A nanobody against an L,D-TPase catalytic domain-containing protein

The target is an L,D-TPase catalytic domain-containing protein, with the sequence: MFPRLAFAIAVAAGSILVGSPAQAAPEVVAFSGNYPSGTIVVRTNERRLYLVLGDGSAMRYKVGVGRAGKQWAGVSRVDGKYTYPAWAPPPEIRRDKPSLPEVIPGGSPHNPMGVAALTLTGGEYAIHGTNSPKSIGGFVSYGCIRMYNQDIADLYQRVQVGTPVVVQ

The starting nanobody, numbered sequentially along its chain, is: QVQLVESGGGLVQPRGSLRLSCAASGFSISGWTVSWYRQAPGKEREMVSTINVKLGTINYSDSVKGRFTISRDNAKNTVYLHMNSLKPEDTAVYYCNAKRGGISPWGQGTQVTVSS

All structures and effects described here come from computation, not from experiment.

The first variant combines L55D and G56S in the binder's CDR2. L55 lies against target E124 and Y125 and hydrogen-bonds to W87 through backbone, while G56 pairs its backbone with target A88. If tested, this variant should come out far behind the parent sequence. It has no reliably modelled binding mode. Burying a carboxylate near E124 could be costly, as could giving position 56 a side chain.

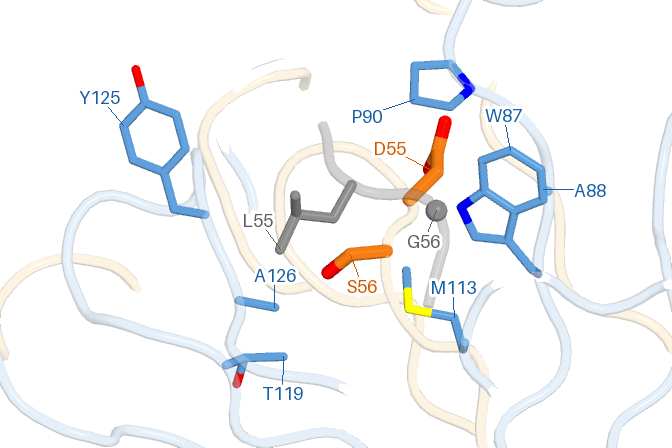
L55D and G56S laid onto the parent's pose near target W87, A88 and Y125, with old side chains gray, new ones orange and target residues blue. Only one of the repeated predictions is pictured each time, with dashes for its possible hydrogen bonds; a bond that most other predictions lack is treated as absent in the text.

N52D is paired with L55M. Binder N52, also in CDR2, only grazes target T119 and G123, while L55 rests on E124 and Y125. The pair is likely a large setback. No dependable pose emerges, and either the added charge or methionine's longer, more flexible chain could be responsible.

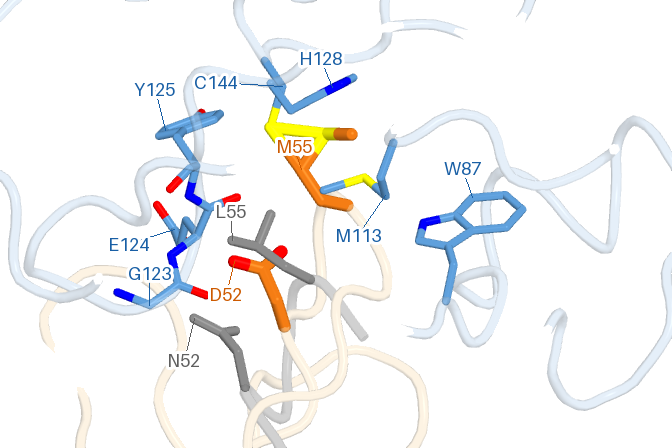
N52D and L55M near target W87, G123, E124 and Y125.

N52Y alone puts an aromatic ring at that lightly engaged position. For this variant, we'd expect binding on par with the parent's. The tyrosine meets target Y82 and T119 and hydrogen-bonds to both. These contacts bring no predicted gain, so N52 is kept.

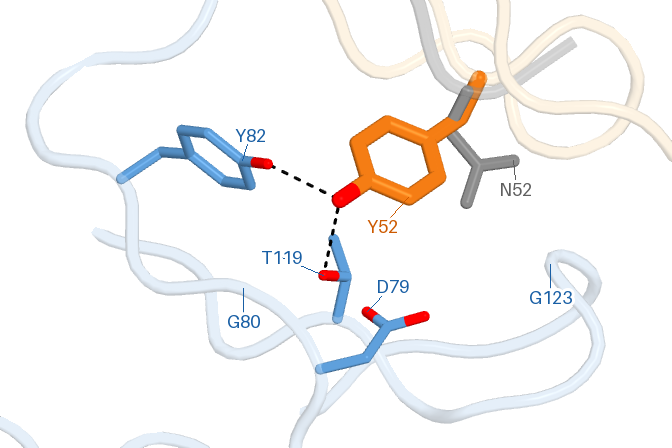
N52Y with target Y82, T119 and G123.

L55Y and I58W enlarge the binder's leucine beside target Y125 and its CDR2 isoleucine, which pairs backbones with target A86 and leans on target A86 and V103. Relative to the parent, this variant is predicted to bind far worse. It cannot be placed with confidence, perhaps because one or both rings crowd the backbone pairing.

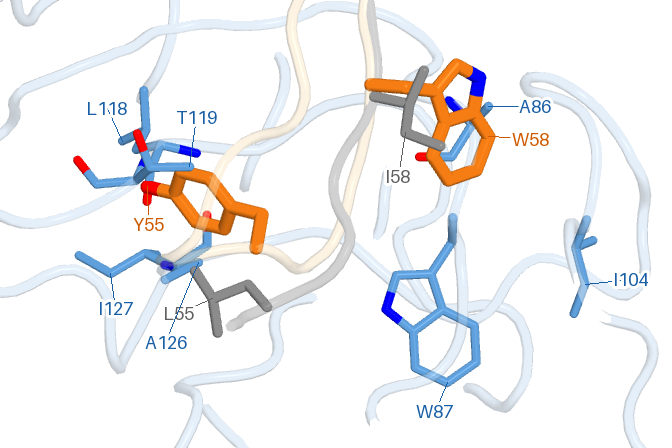
L55Y and I58W laid onto the parent's pose near target A86, W87 and A126.

T33I changes a CDR1 residue with no steady target contact, and K54A removes a CDR2 lysine that forms a salt bridge with target E124. If you make both, predicted binding drops sharply. The model finds no convincing pose. Losing the charge pair is a plausible cause, though T33I may contribute.

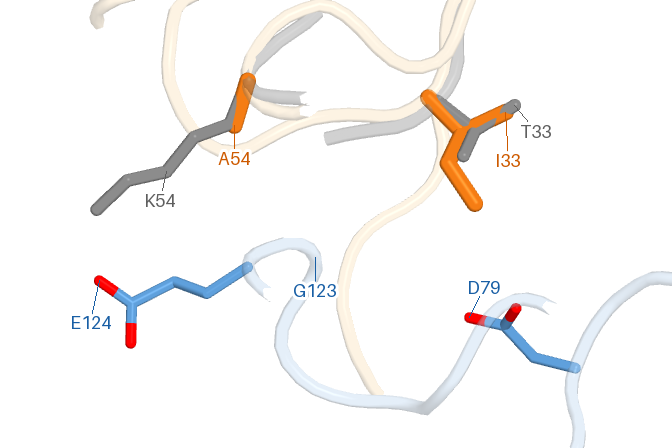
T33I and K54A with target D79, G123 and E124.

N52D, near target T119 and G123, now accompanies L55V, which shortens the leucine against target E124 and Y125. After these replacements, the binder is predicted to show a large loss in affinity, and its pose is uncertain. Valine may not reach far enough, but N52D, shared with the methionine variant, could explain both results.

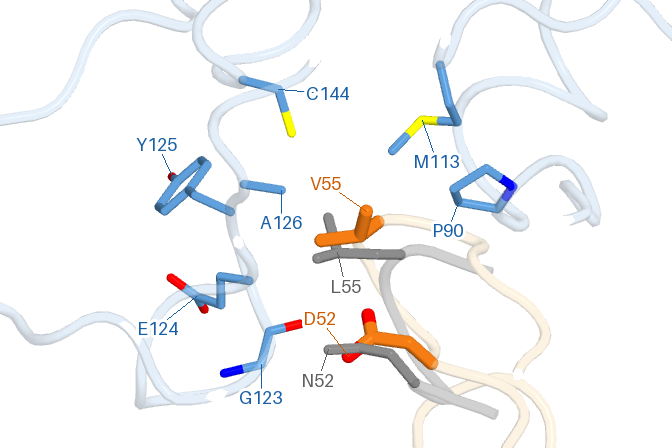
N52D and L55V near target G123, E124, Y125 and A126.

G56F adds a ring to the glycine paired with target A88. If tested, it should come out far behind the parent. The phenylalanine keeps the backbone bond and reaches target P90, but the binder shifts. Binder M47, K54 and K65 gain contacts with target Y82, G123 and T83, respectively, while the K54–E124 salt bridge, the L55–W87 hydrogen bond and I58's packing against A86 disappear. The ring seems to fit only by displacing the loop.

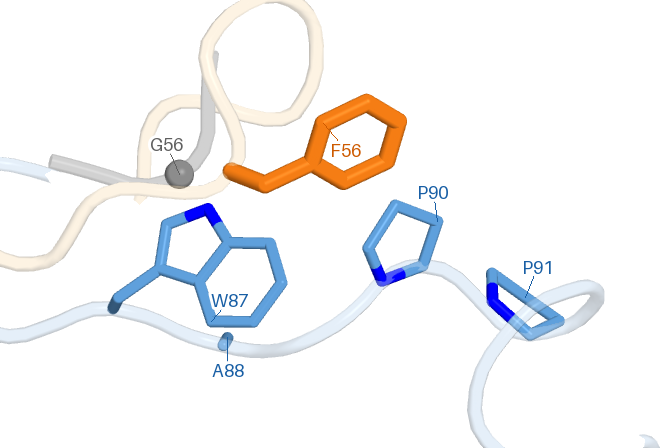
G56F with target W87, A88, P90 and P91.

K54A, which removes the salt bridge to target E124, is next combined with G101L, at a CDR3 position with no steady contact. This variant is likely a setback. The alanine only brushes target P90, G123 and E124, and the leucine skims T121 and G122. Both K54A variants fare worse, which suggests that a positive charge near E124 matters, although neither isolates it.

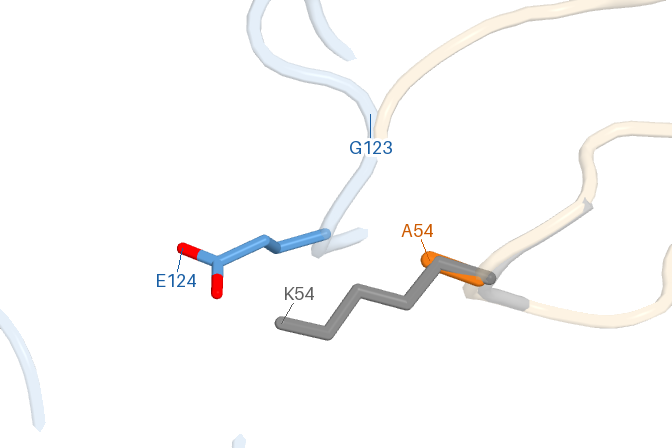
K54A with target G123 and E124.

G56F, opposite target A88, is joined by T57P, whose threonine lightly touches target A86, W87, M113 and T119. We'd expect binding to be much weaker than the parent's. No credible pose is found. G56F is already unfavorable alone, and proline may further constrain the backbone between the hydrogen-bonded positions 56 and 58.

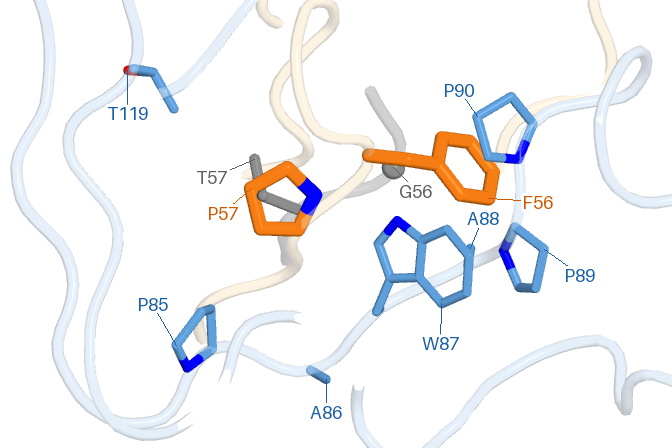
G56F and T57P laid onto the parent's pose along target P85 to P90.

G31L and G56L replace a CDR1 glycine that grazes target G122 and G123 and the glycine bonded to target A88. Relative to the parent, the variant is expected to bind far worse. Its placement is unresolved, which fits a shortage of room at position 56, though G31L's share is unknown.

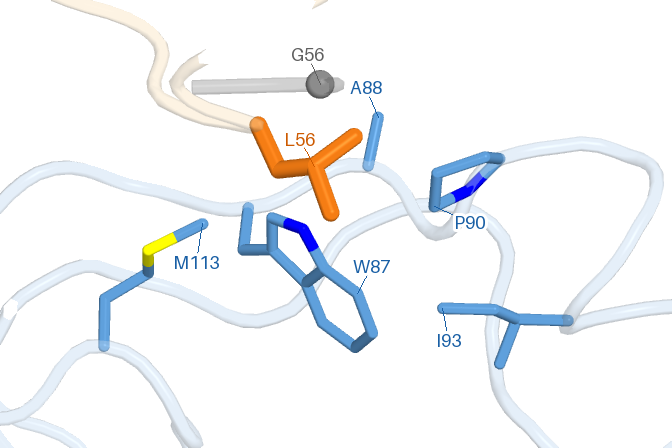
G56L laid onto the parent's pose near target W87, A88 and P90.

G56V alone sets a smaller, branched side chain opposite target A88. If you make it, predicted binding falls steeply, and no trustworthy pose remains. Since even valine is unfavorable, the site probably depends on glycine's small size or its unusual backbone freedom.

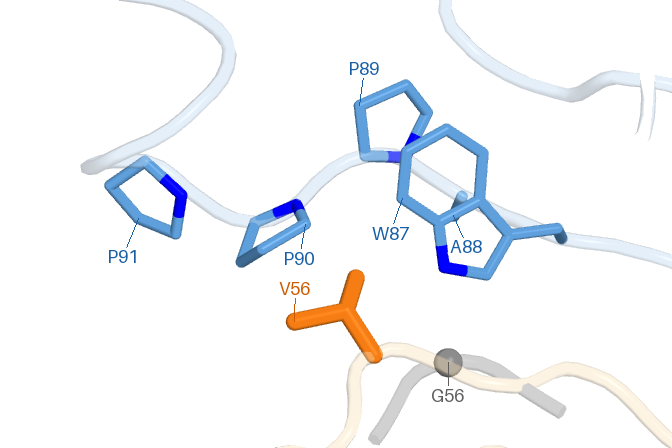
G56V with target W87, A88, P89 and P90.

L55I rearranges the side chain against target E124 and Y125, while G56L enlarges its neighbor at target A88. After both, the binder is expected to lose much of the parent's affinity. Again the pose is undefined. Losing the glycine could account for this, so little can be inferred about isoleucine at 55.

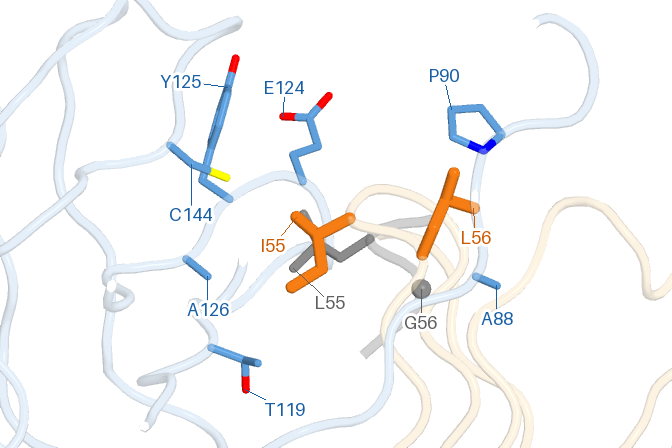
L55I and G56L near target A88, P90, E124 and Y125.

G31K and R100Q change CDR1 and CDR3 residues that make only glancing contact, G31 with target G122 and G123, and R100 with G122. If tested, the variant should come out ahead of the parent. K31 lies against target E124 and forms a salt bridge with it, while Q100 still only skims G122. The new charge pair is the likelier explanation, though the replacements are not tested separately. Both enter the parent sequence.

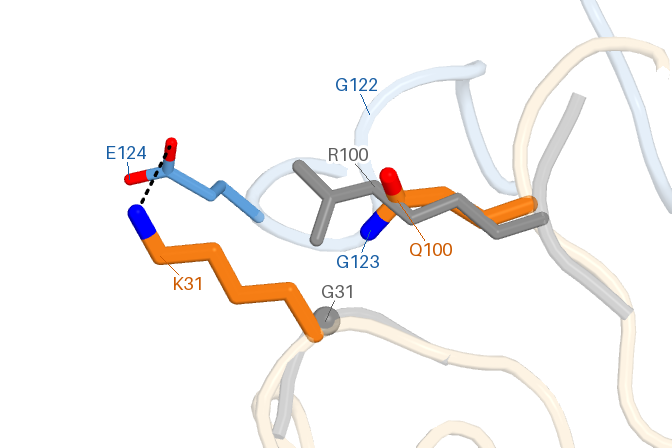
G31K and R100Q with target G122, G123 and E124.

N59R lengthens a CDR2 residue resting on target Y82, and I103V trims a CDR3 residue with no steady contact. Together they are likely an improvement. R59 stays against Y82 and hydrogen-bonds to the backbone of target K81, and binder T57 now also meets Y82. The new valine remains uninvolved, so arginine's reach may be what helps, but its effect is not isolated. Both replacements are carried forward.

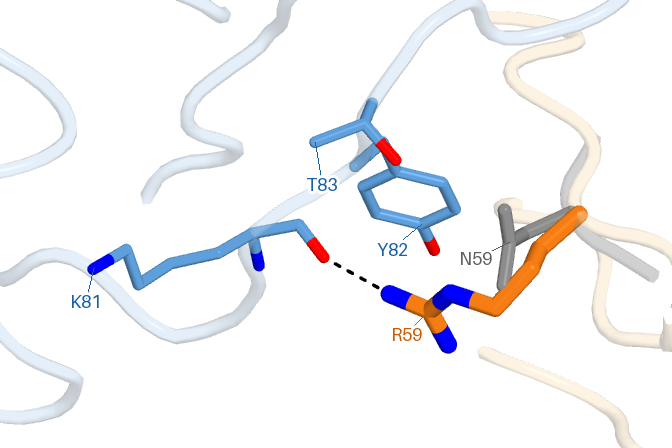
N59R with target K81, Y82 and T83.

R59Y replaces the arginine engaging target K81 and Y82, and Q100L the glutamine grazing target G122. We'd expect binding to be far weaker than the parent's. Y59 retains the Y82 contact but not the K81 bond, and L100 has no steady partner. Binder W32 and K99 pick up target G122 and D79, but K31 loses E124 and T57 loses Y82. The new contacts apparently cannot compensate for those given up.

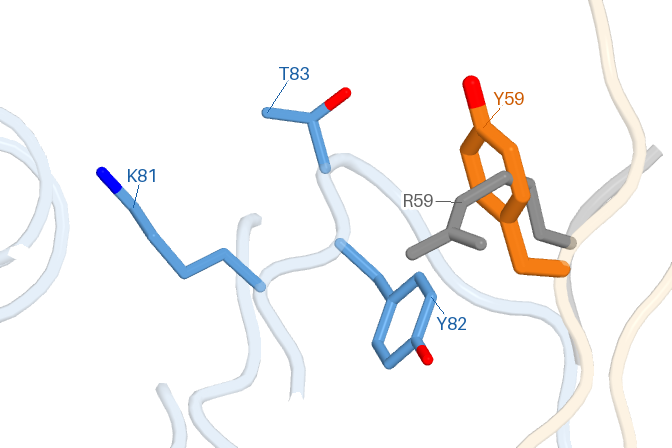
R59Y with target K81, Y82 and T83.

T57I changes a threonine that now sits against target Y82, P85 and T119. Relative to the parent, this variant is predicted to bind better. Isoleucine keeps those contacts and extends to target M113 and A117. Exchanging a hydroxyl for more hydrocarbon while keeping the β-branch seems to fill this largely nonpolar pocket more completely. T57I joins the parent sequence.

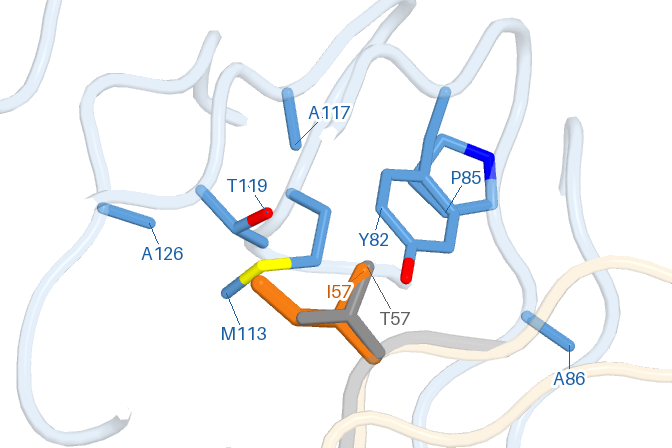
T57I among target Y82, P85, M113, A117 and T119.

I57V shortens the residue in that pocket, and I58F enlarges the one paired with and resting on target A86. If you make both, predicted binding goes down markedly. V57 loses target A117 and T119, although binder N52 now meets T119. F58 keeps its A86 contacts and adds target W87, A88 and V103. An underfilled pocket may outweigh these additions, or the ring may itself be unfavorable.

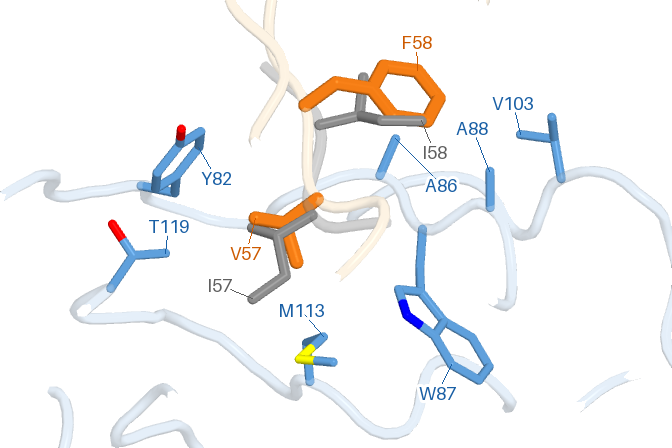
I57V and I58F with target Y82, A86, W87, M113 and T119.

K31R exchanges the lysine salt-bridged to target E124 for another cation. After this replacement, the binder is predicted to show about the same affinity as the parent. Arginine makes the same contact and salt bridge, suggesting that charge and reach matter more than the particular group. K31 is retained.

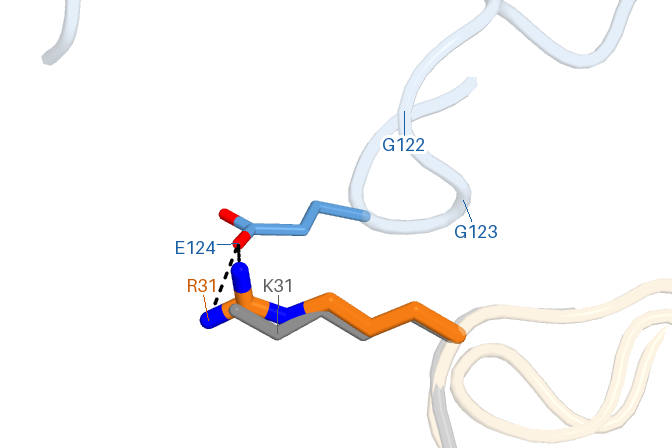
K31R with target G122, G123 and E124.

The best design carries G31K, T57I, N59R, R100Q and I103V. It has a confidently modelled interface and is predicted to bind far better than the starting nanobody. Its sequence is: QVQLVESGGGLVQPRGSLRLSCAASGFSISKWTVSWYRQAPGKEREMVSTINVKLGIIRYSDSVKGRFTISRDNAKNTVYLHMNSLKPEDTAVYYCNAKQGGVSPWGQGTQVTVSS

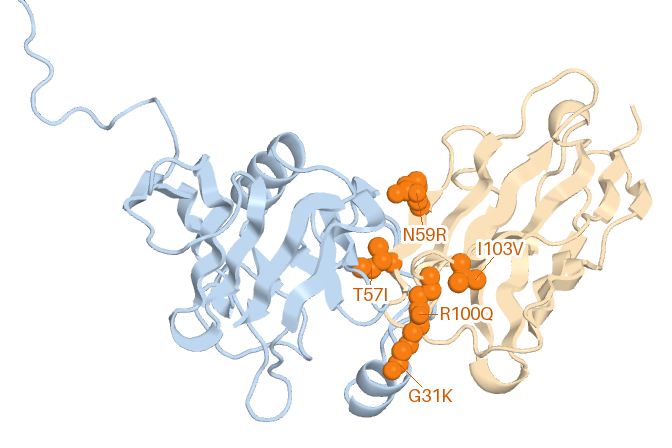
The final complex, with the target pale blue, the binder pale orange and the side chains that differ from the start as orange spheres.

The predictions favor a binder whose CDR2 lies closely along the target's A86–A88 loop. Binder G56 and I58 pair backbones with A88 and A86, L55 hydrogen-bonds to W87, and framework R72 bonds to the backbone of A88. Position 56 is best left as glycine. Leucine at 55, which in the final model meets target E124, Y125, A126 and C144, and isoleucine at 58 are the safest choices, although their alternatives appear only alongside other replacements.

Around this core, the predictions favor isoleucine at binder position 57 to fill the pocket of target Y82, P85, M113, A117 and T119, and arginine at 59 to reach the target K81 backbone while covering Y82 together with binder T50. Target E124 is suited by lysine or arginine at 31, with K54 kept alongside, although in the final model K54 touches E124 without a salt bridge. The changes to avoid are a side chain at 56 and, less certainly, aspartate at 52 or 55, a smaller residue at 54 or 57, and aromatic rings at 55, 58 or 59. Extra contacts alone do not ensure a predicted gain, especially when they come at the cost of existing hydrogen bonds and salt bridges.